# Side-chain swaps in a minibinder against a DUF1330 protein

The surface this binder covers is a patch of helices on a DUF1330 domain-containing protein from Alphaproteobacteria, where nonpolar side chains lie among glutamates and lysines. The binder is a helical miniprotein of 83 residues.

Target sequence: MGQRSLPAHGSRLTREENVTAYIIVEIDTKDEELMNEYRKHTPGLVSKFGGKFIVRGGHCTSLEGGWTPARVVVLEFPDRAKAERFYHSEEYKPVLAMRLKAGHSKAILIDGHDG

Starting binder: SEEEKEKKEEIEFVLEVLEEFKAQAKLEGDKEYAKDTEELIEAIKKGDTEKAKEVYEKYKNNLPKGKRVSVIYFMYKLYEKAQ

Predicted complex (target, then binder):
């Protein structure tokens, strides 16, 4: 089964760093009612996959570069794998479709820094 | 035409979302929701606007509210707007 690349350390197996991960979304809403429908579904799904909102449309001030997103959401997950499972889940698929239909958005998944 | 492409795309989006929620309802054993969603999907495919509205009205007026119930509301409203 899994025999290749196994560490030579007999009693300890260190596979990879688990650092927090973030999904960052910029949202420009075109259909507020559909976007509100989307928002009804995300708290439960995010929590189900171990995530939490750390920014959810808070007031945004442009500091430089003329970057003025209308709405920003930041989700924190315990690790990258959980963030990926949330984003690609069958449960999120139709919910995500609502967000994409309700406006224009950009999203990235980025590893946090775990000192 | 551009308008016909947009209408087609809107209807395809509505059907895609309804199919996914129907599938989830089946997996969770919510047989009434799955059946009603199937009826809405078939009505939309046939252009049967009276039947589509009947399913919408059932969920608007006579069933307990829930997150899946609001999906039927909003998908029907998108379909109605695309007409």
């Amino acid at each position: 089964m899994g025999q290749r690349s196994l560490p030579a350390h007999g009693s300890r197996l260190t596979r990879e760093e688990n650092v927090t991960a973030y999904i960052i979304v910029e949202i420009d809403t075109k259909d507020e009612e559909l976007m509100n429908e989307y928002r009804k579904h995300t708290p439960g799904l995010v929590s189900k996959f171990g995530g939490k909102f750390i920014v959810r449309g808070g007031h945004c001030t442009s500091l430089e570069g003329g970057w003025t997103p209308a709405r920003v959401v930041v989700l924190e997950f315990p690790d990258r794998a959980k963030a990926e499972r949330f984003y690609h889940s069958e449960e999120y698929k139709p919910v995500l479709a609502m967000r994409l239909k309700a406006g224009h958005s950009k999203a990235i998944l980025i590893d946090g820094h775990d000192g | 035409s551009e308008e016909e492409k947009e209408k087609k795309e809107e209807i395809e989006f509505v059907l895609e979302v309804l199919e996914e929620f129907k599938a989830q309802a089946k997996l969770e054993g919510d047989k009434e929701y799955a059946k009603d969603t199937e009826e809405l999907i078939e009505a939309i495919k046939k252009g049967d606007t009276e039947k589509a509205k009947e399913v919408y009205e059932k969920y608007k007026n006579n069933l307990p509210k829930g997150k899946r119930v609001s999906v039927i509301y909003f998908m029907y409203k998108l379909y109605e707007k695309a007409q």

All structures and binding outcomes here are computational estimates, and none has been measured. Each trial makes one swap in the baseline, the best design so far.

## Trial 1: Q24I

Binder Q24, in helix 1, hydrogen-bonds to the backbone of target E90. What happens with isoleucine there?

Prediction: Predicted affinity rises, and Q24I enters the baseline. I24 rests against target P94, while binder K67 loses its hydrogen bond to the backbone of target K40. The nonpolar contact apparently outweighs both lost bonds.

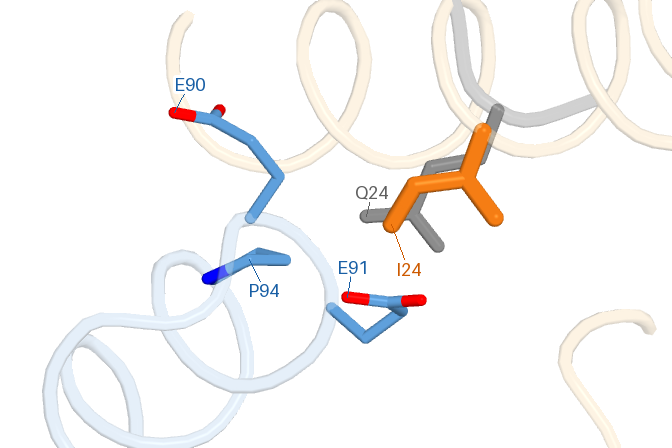
Q24I, with the old side chain gray, the new one orange, and target E90, E91 and P94 blue. The close-ups each come from a single predicted structure, whose polar contacts are dashed; only those that persist from model to model count as bonds in the text.

## Trial 2: S70V

S70, in a binder loop, hydrogen-bonds to target E37. How does valine fare in its place?

Prediction: Predicted affinity falls sharply, and S70 stays. No reliable bound structure emerges. Valine lacks a hydroxyl, and its branched side chain may fit this polar spot poorly.

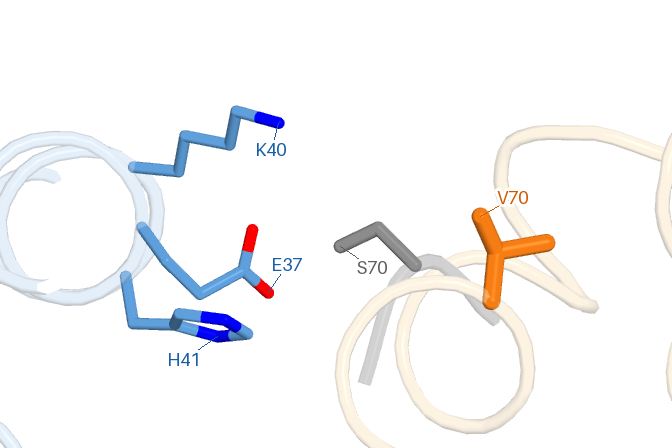
S70V laid onto the baseline's pose, with target E37, K40 and H41.

## Trial 3: F13T

F13, in binder helix 1, lies against target A97, M98 and K101. What follows from swapping it for threonine?

Prediction: The variant is a far poorer predicted binder, so F13 remains. The complex cannot be modelled with confidence, probably because small, polar threonine cannot cover the surface that the ring does.

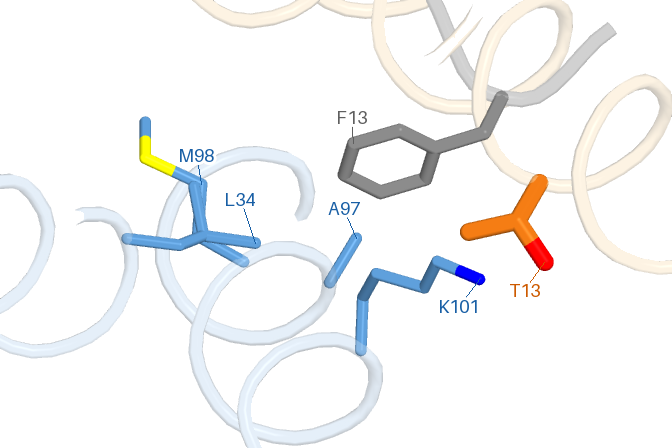
F13T beside target L34, A97, M98 and K101.

## Trial 4: K31E

K31, in binder helix 2, makes no lasting contact with the target. Does reversing its charge matter?

Prediction: The swap is predicted to be helpful and is carried forward. E31 has no stable partner on the target either, so the contacts do not explain the gain.

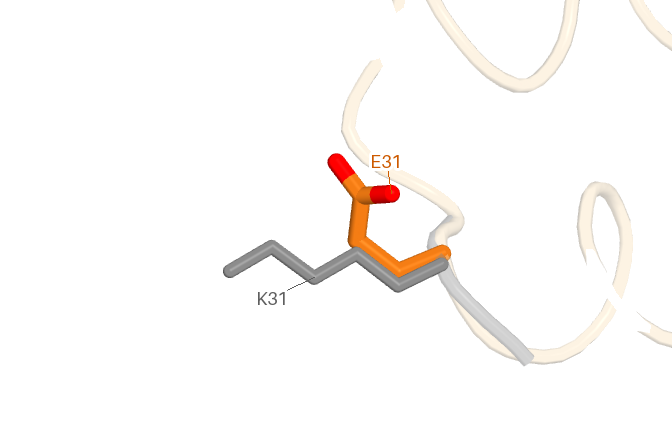
K31E, with no target residue near enough to draw.

## Trial 5: F21E

From helix 1, binder F21 meets target H41, P94 and M98. What does glutamate do here?

Prediction: Predicted affinity is far lower, and the baseline keeps F21. The variant has no dependable placement on the target. Burying a charge against proline and methionine is likely costly, as is losing the ring.

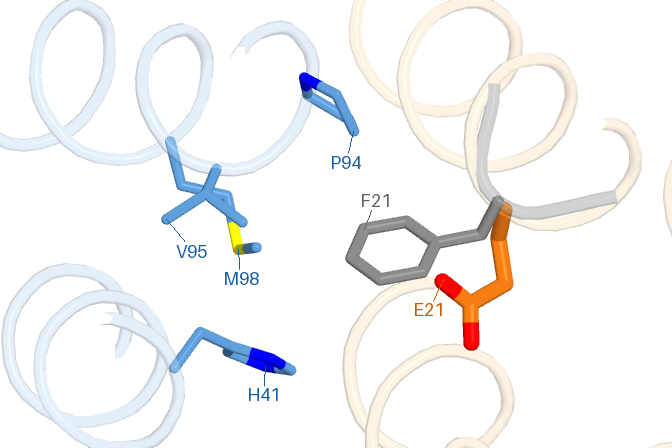
F21E laid onto the baseline's pose, with target H41, P94, V95 and M98.

## Trial 6: E20W

E20, in binder helix 1, touches target K93 and P94 and forms a salt bridge with K93, but sits near the like charge of target E90. How does tryptophan compare?

Prediction: This variant is expected to be a weaker binder and is set aside. W20 contacts target E90, K93 and P94, but the salt bridge goes and binder I24 loses P94. The bulky ring may crowd its neighbor away.

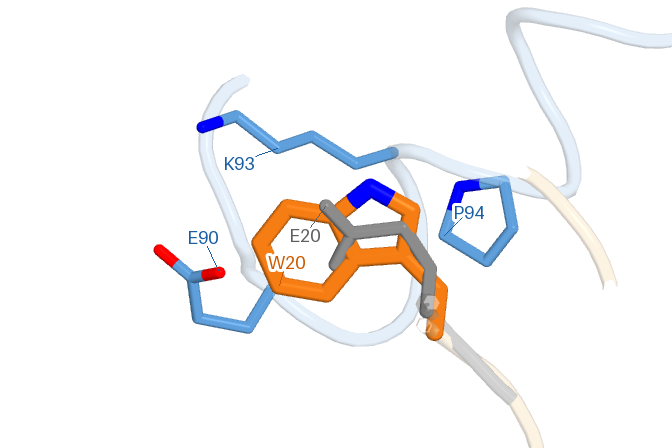
E20W beside target E90, K93 and P94.

## Trial 7: I24L

In the current baseline, binder I24 sits against target E91 and P94. What changes with its isomer, leucine?

Prediction: Predicted affinity is about the same, and I24 stays. L24 touches target E90 and E91 instead, suggesting some latitude in the shape of a nonpolar side chain here.

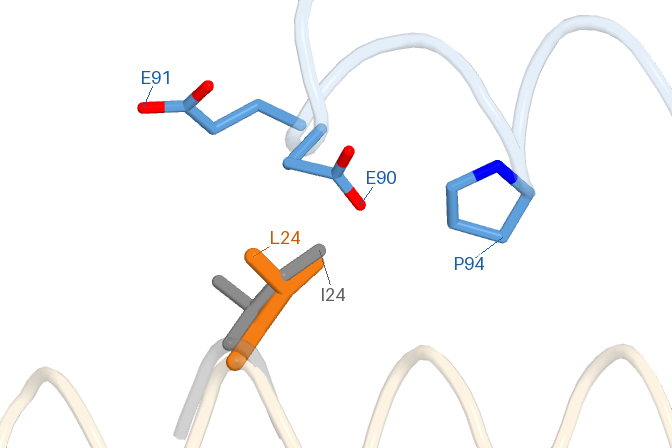
I24L near target E90, E91 and P94.

## Trial 8: I24R

What if binder I24, still against target E91 and P94, becomes a positively charged arginine?

Prediction: The swap is predicted to be very harmful and is dropped. No convincing complex results. Despite the nearby target glutamates, a long, charged side chain seems a poor substitute for compact nonpolar packing.

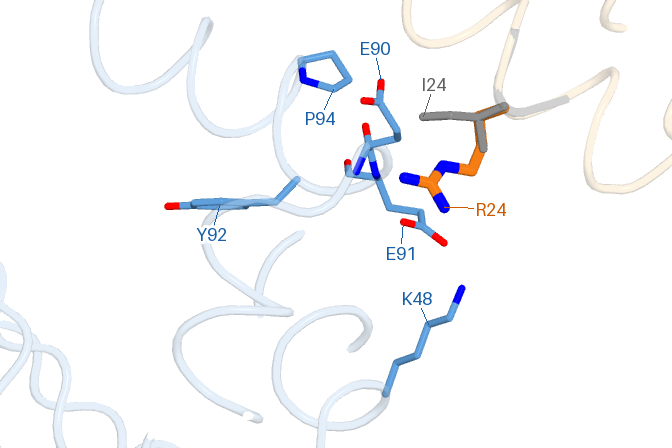
I24R laid onto the baseline's pose, with target K48, E90, E91, Y92 and P94.

## Trial 9: E20G

Binder E20 pairs with target K93, touches P94 and lies near E90. What comes of removing its side chain?

Prediction: Predicted affinity rises greatly, and E20G joins the baseline. G20 only grazes target P94, while binder F21 now reaches target V95. Shedding bulk and the repulsion from E90 may let the helix settle closer, more than repaying the salt bridge.

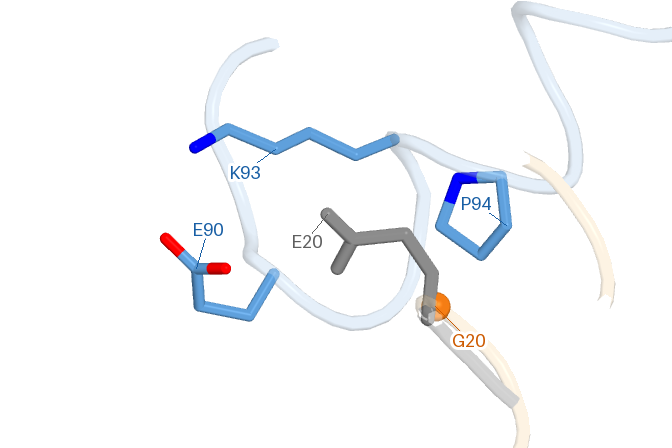
E20G facing target E90, K93 and P94.

## Trial 10: G20L

Binder G20 makes only faint contact with target P94. How does leucine do there?

Prediction: Predicted affinity is much lower, so G20 is retained. L20 meets target K93 and P94, but binder F21 loses target V95. Since leucine is also uncharged, glycine's advantage probably owes much to its size.

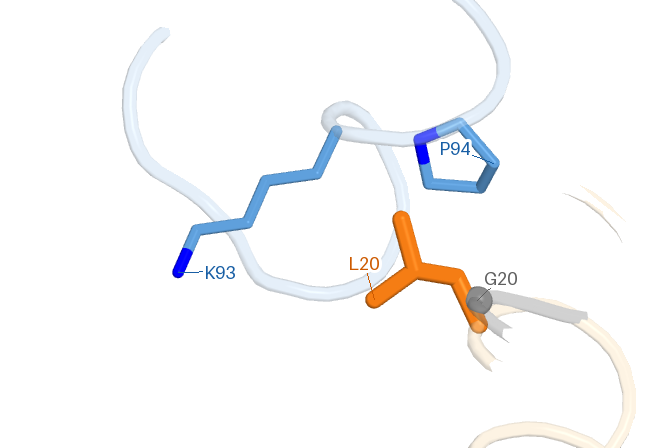
G20L beside target K93 and P94.

## Trial 11: Y73P

Y73, near the start of binder helix 4, has no persistent target contact. What is the effect of proline?

Prediction: The variant is a better predicted binder and becomes the baseline. P73 makes no stable contact itself, but binder E28 gains a salt bridge with target K48, and binder V69 settles against target K40 and H41. Binder S70 and the V71 backbone lose their hydrogen bonds to target E37. Proline, often tolerated in a helix's first turn, may reposition the adjoining loop.

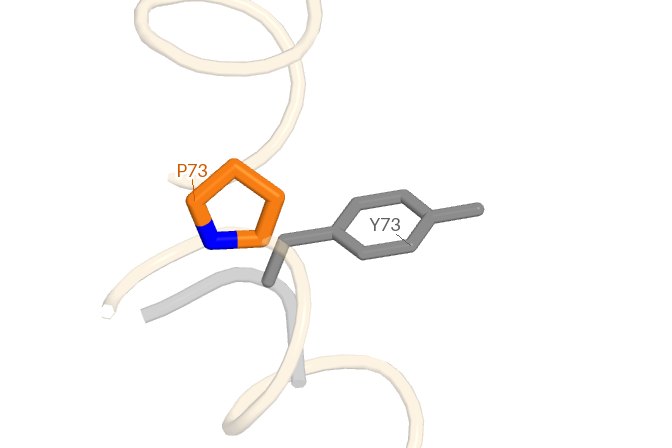
Y73P, with no target residue close enough to show.

## Trial 12: F74L

F74, in binder helix 4, covers target E33, L34 and E37. How does leucine compare?

Prediction: Predicted affinity falls, and F74 stays. L74 touches the same three residues, but binder V71 loses contact with target H41. The larger ring may help seat this end of the helix.

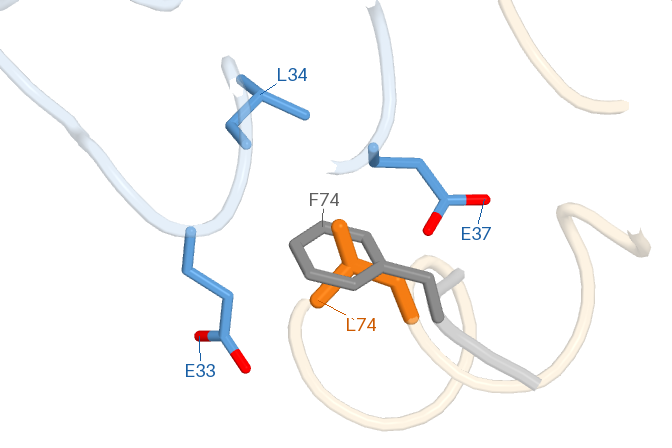
F74L against target E33, L34 and E37.

## Trial 13: V17I

V17, in binder helix 1, just brushes target P94 and M98. What does isoleucine's extra carbon do?

Prediction: The swap is predicted to be harmless but no real help, so V17 remains. I17 packs against both residues, while binder F13 loses target A97, and the two effects may cancel.

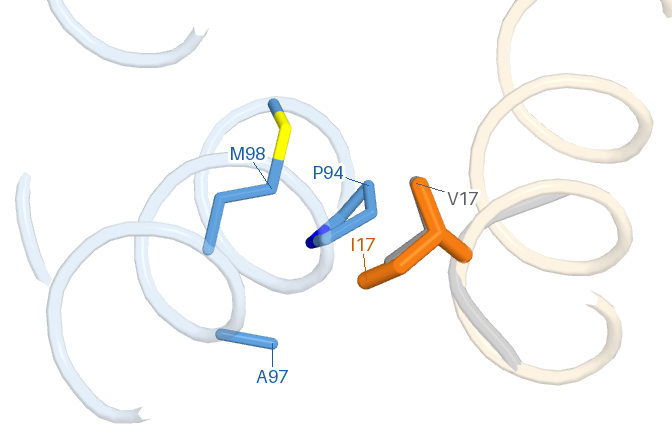
V17I near target P94, A97 and M98.

## Trial 14: F21I

Binder F21 now contacts target H41, P94, V95 and M98. What happens with isoleucine, which is also nonpolar?

Prediction: The variant is expected to be a much weaker binder and is not kept. I21 retains only P94. Binder M75 gains contact with target M98, but binder E28 loses its salt bridge to target K48. Isoleucine seems to lack the reach to span this site.

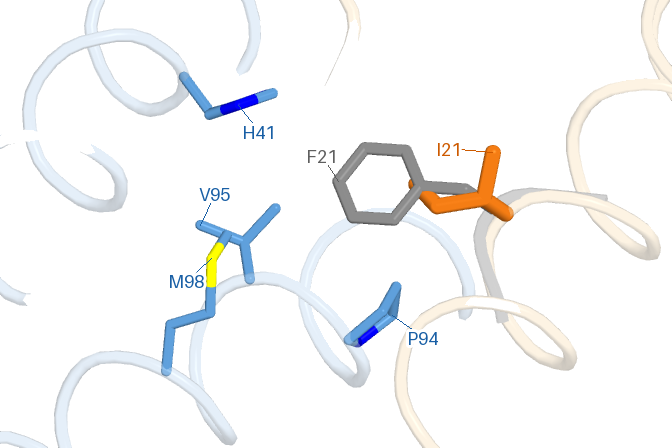
F21I among target H41, P94, V95 and M98.

## Trial 15: F21V

How does valine fare in place of binder F21, amid the same four target residues?

Prediction: Predicted affinity falls steeply, leaving the baseline unchanged. V21 touches only target P94, which binder I24 loses. Binder M75 again meets target M98, and binder E28 comes near the like charge of target E91. A smaller side chain probably leaves the site underfilled.

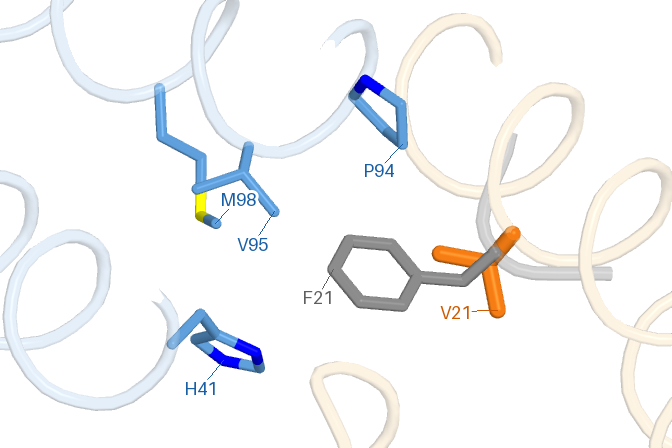
F21V among target H41, P94, V95 and M98.

## Trial 16: V17Y

Binder V17 lightly touches target P94 and M98. What does a tyrosine ring bring?

Prediction: Predicted affinity is far lower, and V17 stays. No trustworthy binding arrangement appears, plausibly because a space that admits isoleucine is too tight for tyrosine.

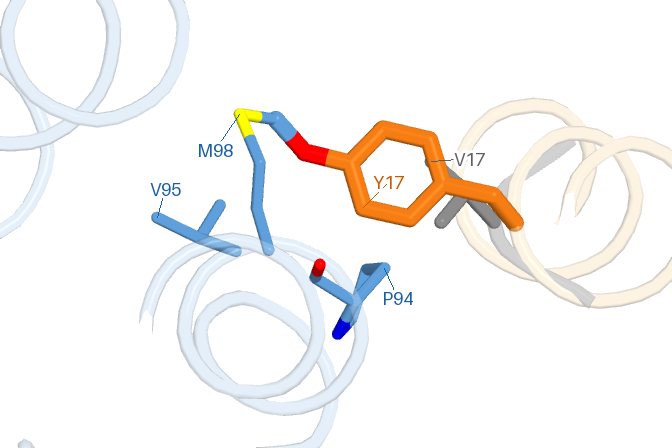
V17Y beside target P94, V95 and M98.

## Trial 17: E10L

E10, in binder helix 1, forms a salt bridge with target K101. What if it becomes leucine?

Prediction: Predicted affinity holds roughly level, and the baseline keeps E10. L10 scarcely reaches K101, so the salt bridge seems to add little, as is common for charge pairs exposed to water.

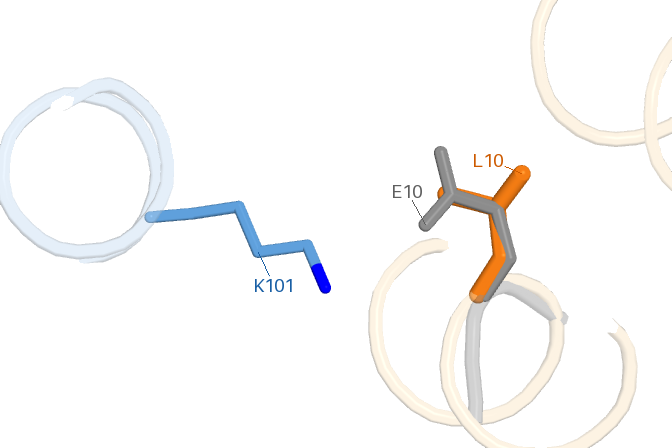
E10L near target K101.

## Trial 18: V17R

Binder V17 skims target P94 and M98. How does long, flexible arginine do?

Prediction: This is a much poorer predicted binder, so the swap is dropped. R17 hydrogen-bonds to the backbone of target P94 and touches target A97. In the binder, F13 loses target A97 and V71 loses target M98, though M75 gains it. Accommodating a large, charged group appears to disturb the surrounding packing.

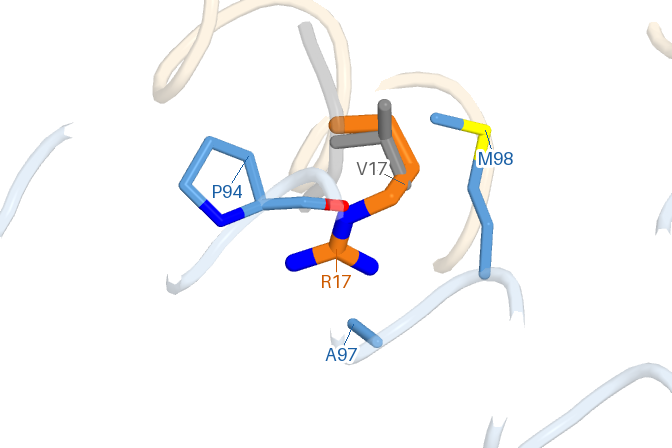
V17R beside target P94, A97 and M98.

## The final design and what the target wants

The best design carries E20G, Q24I, K31E and Y73P. Its interface is modelled with confidence, and its predicted affinity is far higher than the starting binder's.

Final binder: SEEEKEKKEEIEFVLEVLEGFKAIAKLEGDEEYAKDTEELIEAIKKGDTEKAKEVYEKYKNNLPKGKRVSVIPFMYKLYEKAQ

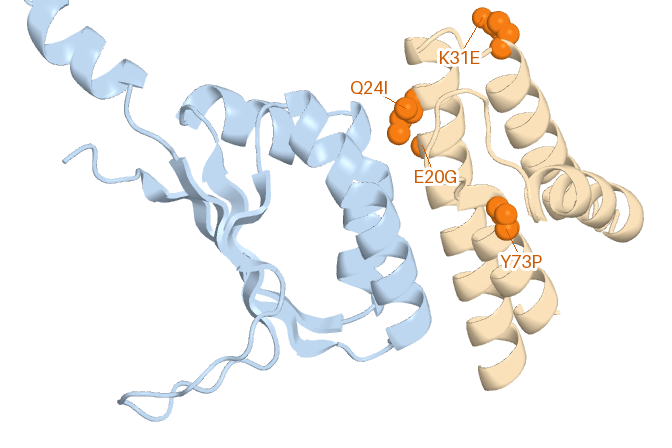
The final complex, with the target pale blue, the binder pale orange, and side chains that differ from the start as orange spheres.

The predictions favor three aromatic anchors on the binder: F13 on target L34, A97, M98 and K101; F21 on target H41, P94, V95 and M98; and F74 on target E33, L34 and E37. Around target P94, they favor glycine at binder position 20, valine or isoleucine at 17, and isoleucine or leucine at 24.

Binder V69 and V71 add packing around target H41, and binder E28 pairs with target K48, while the salt bridge from binder E10 appears dispensable. The predictions also prefer binder E31 and P73, though neither holds a steady target contact.

The swaps to avoid, by these predictions, are those that shrink the anchors, put a charge at 17, 21 or 24, place a large side chain at 17 or 20, or replace S70 with valine.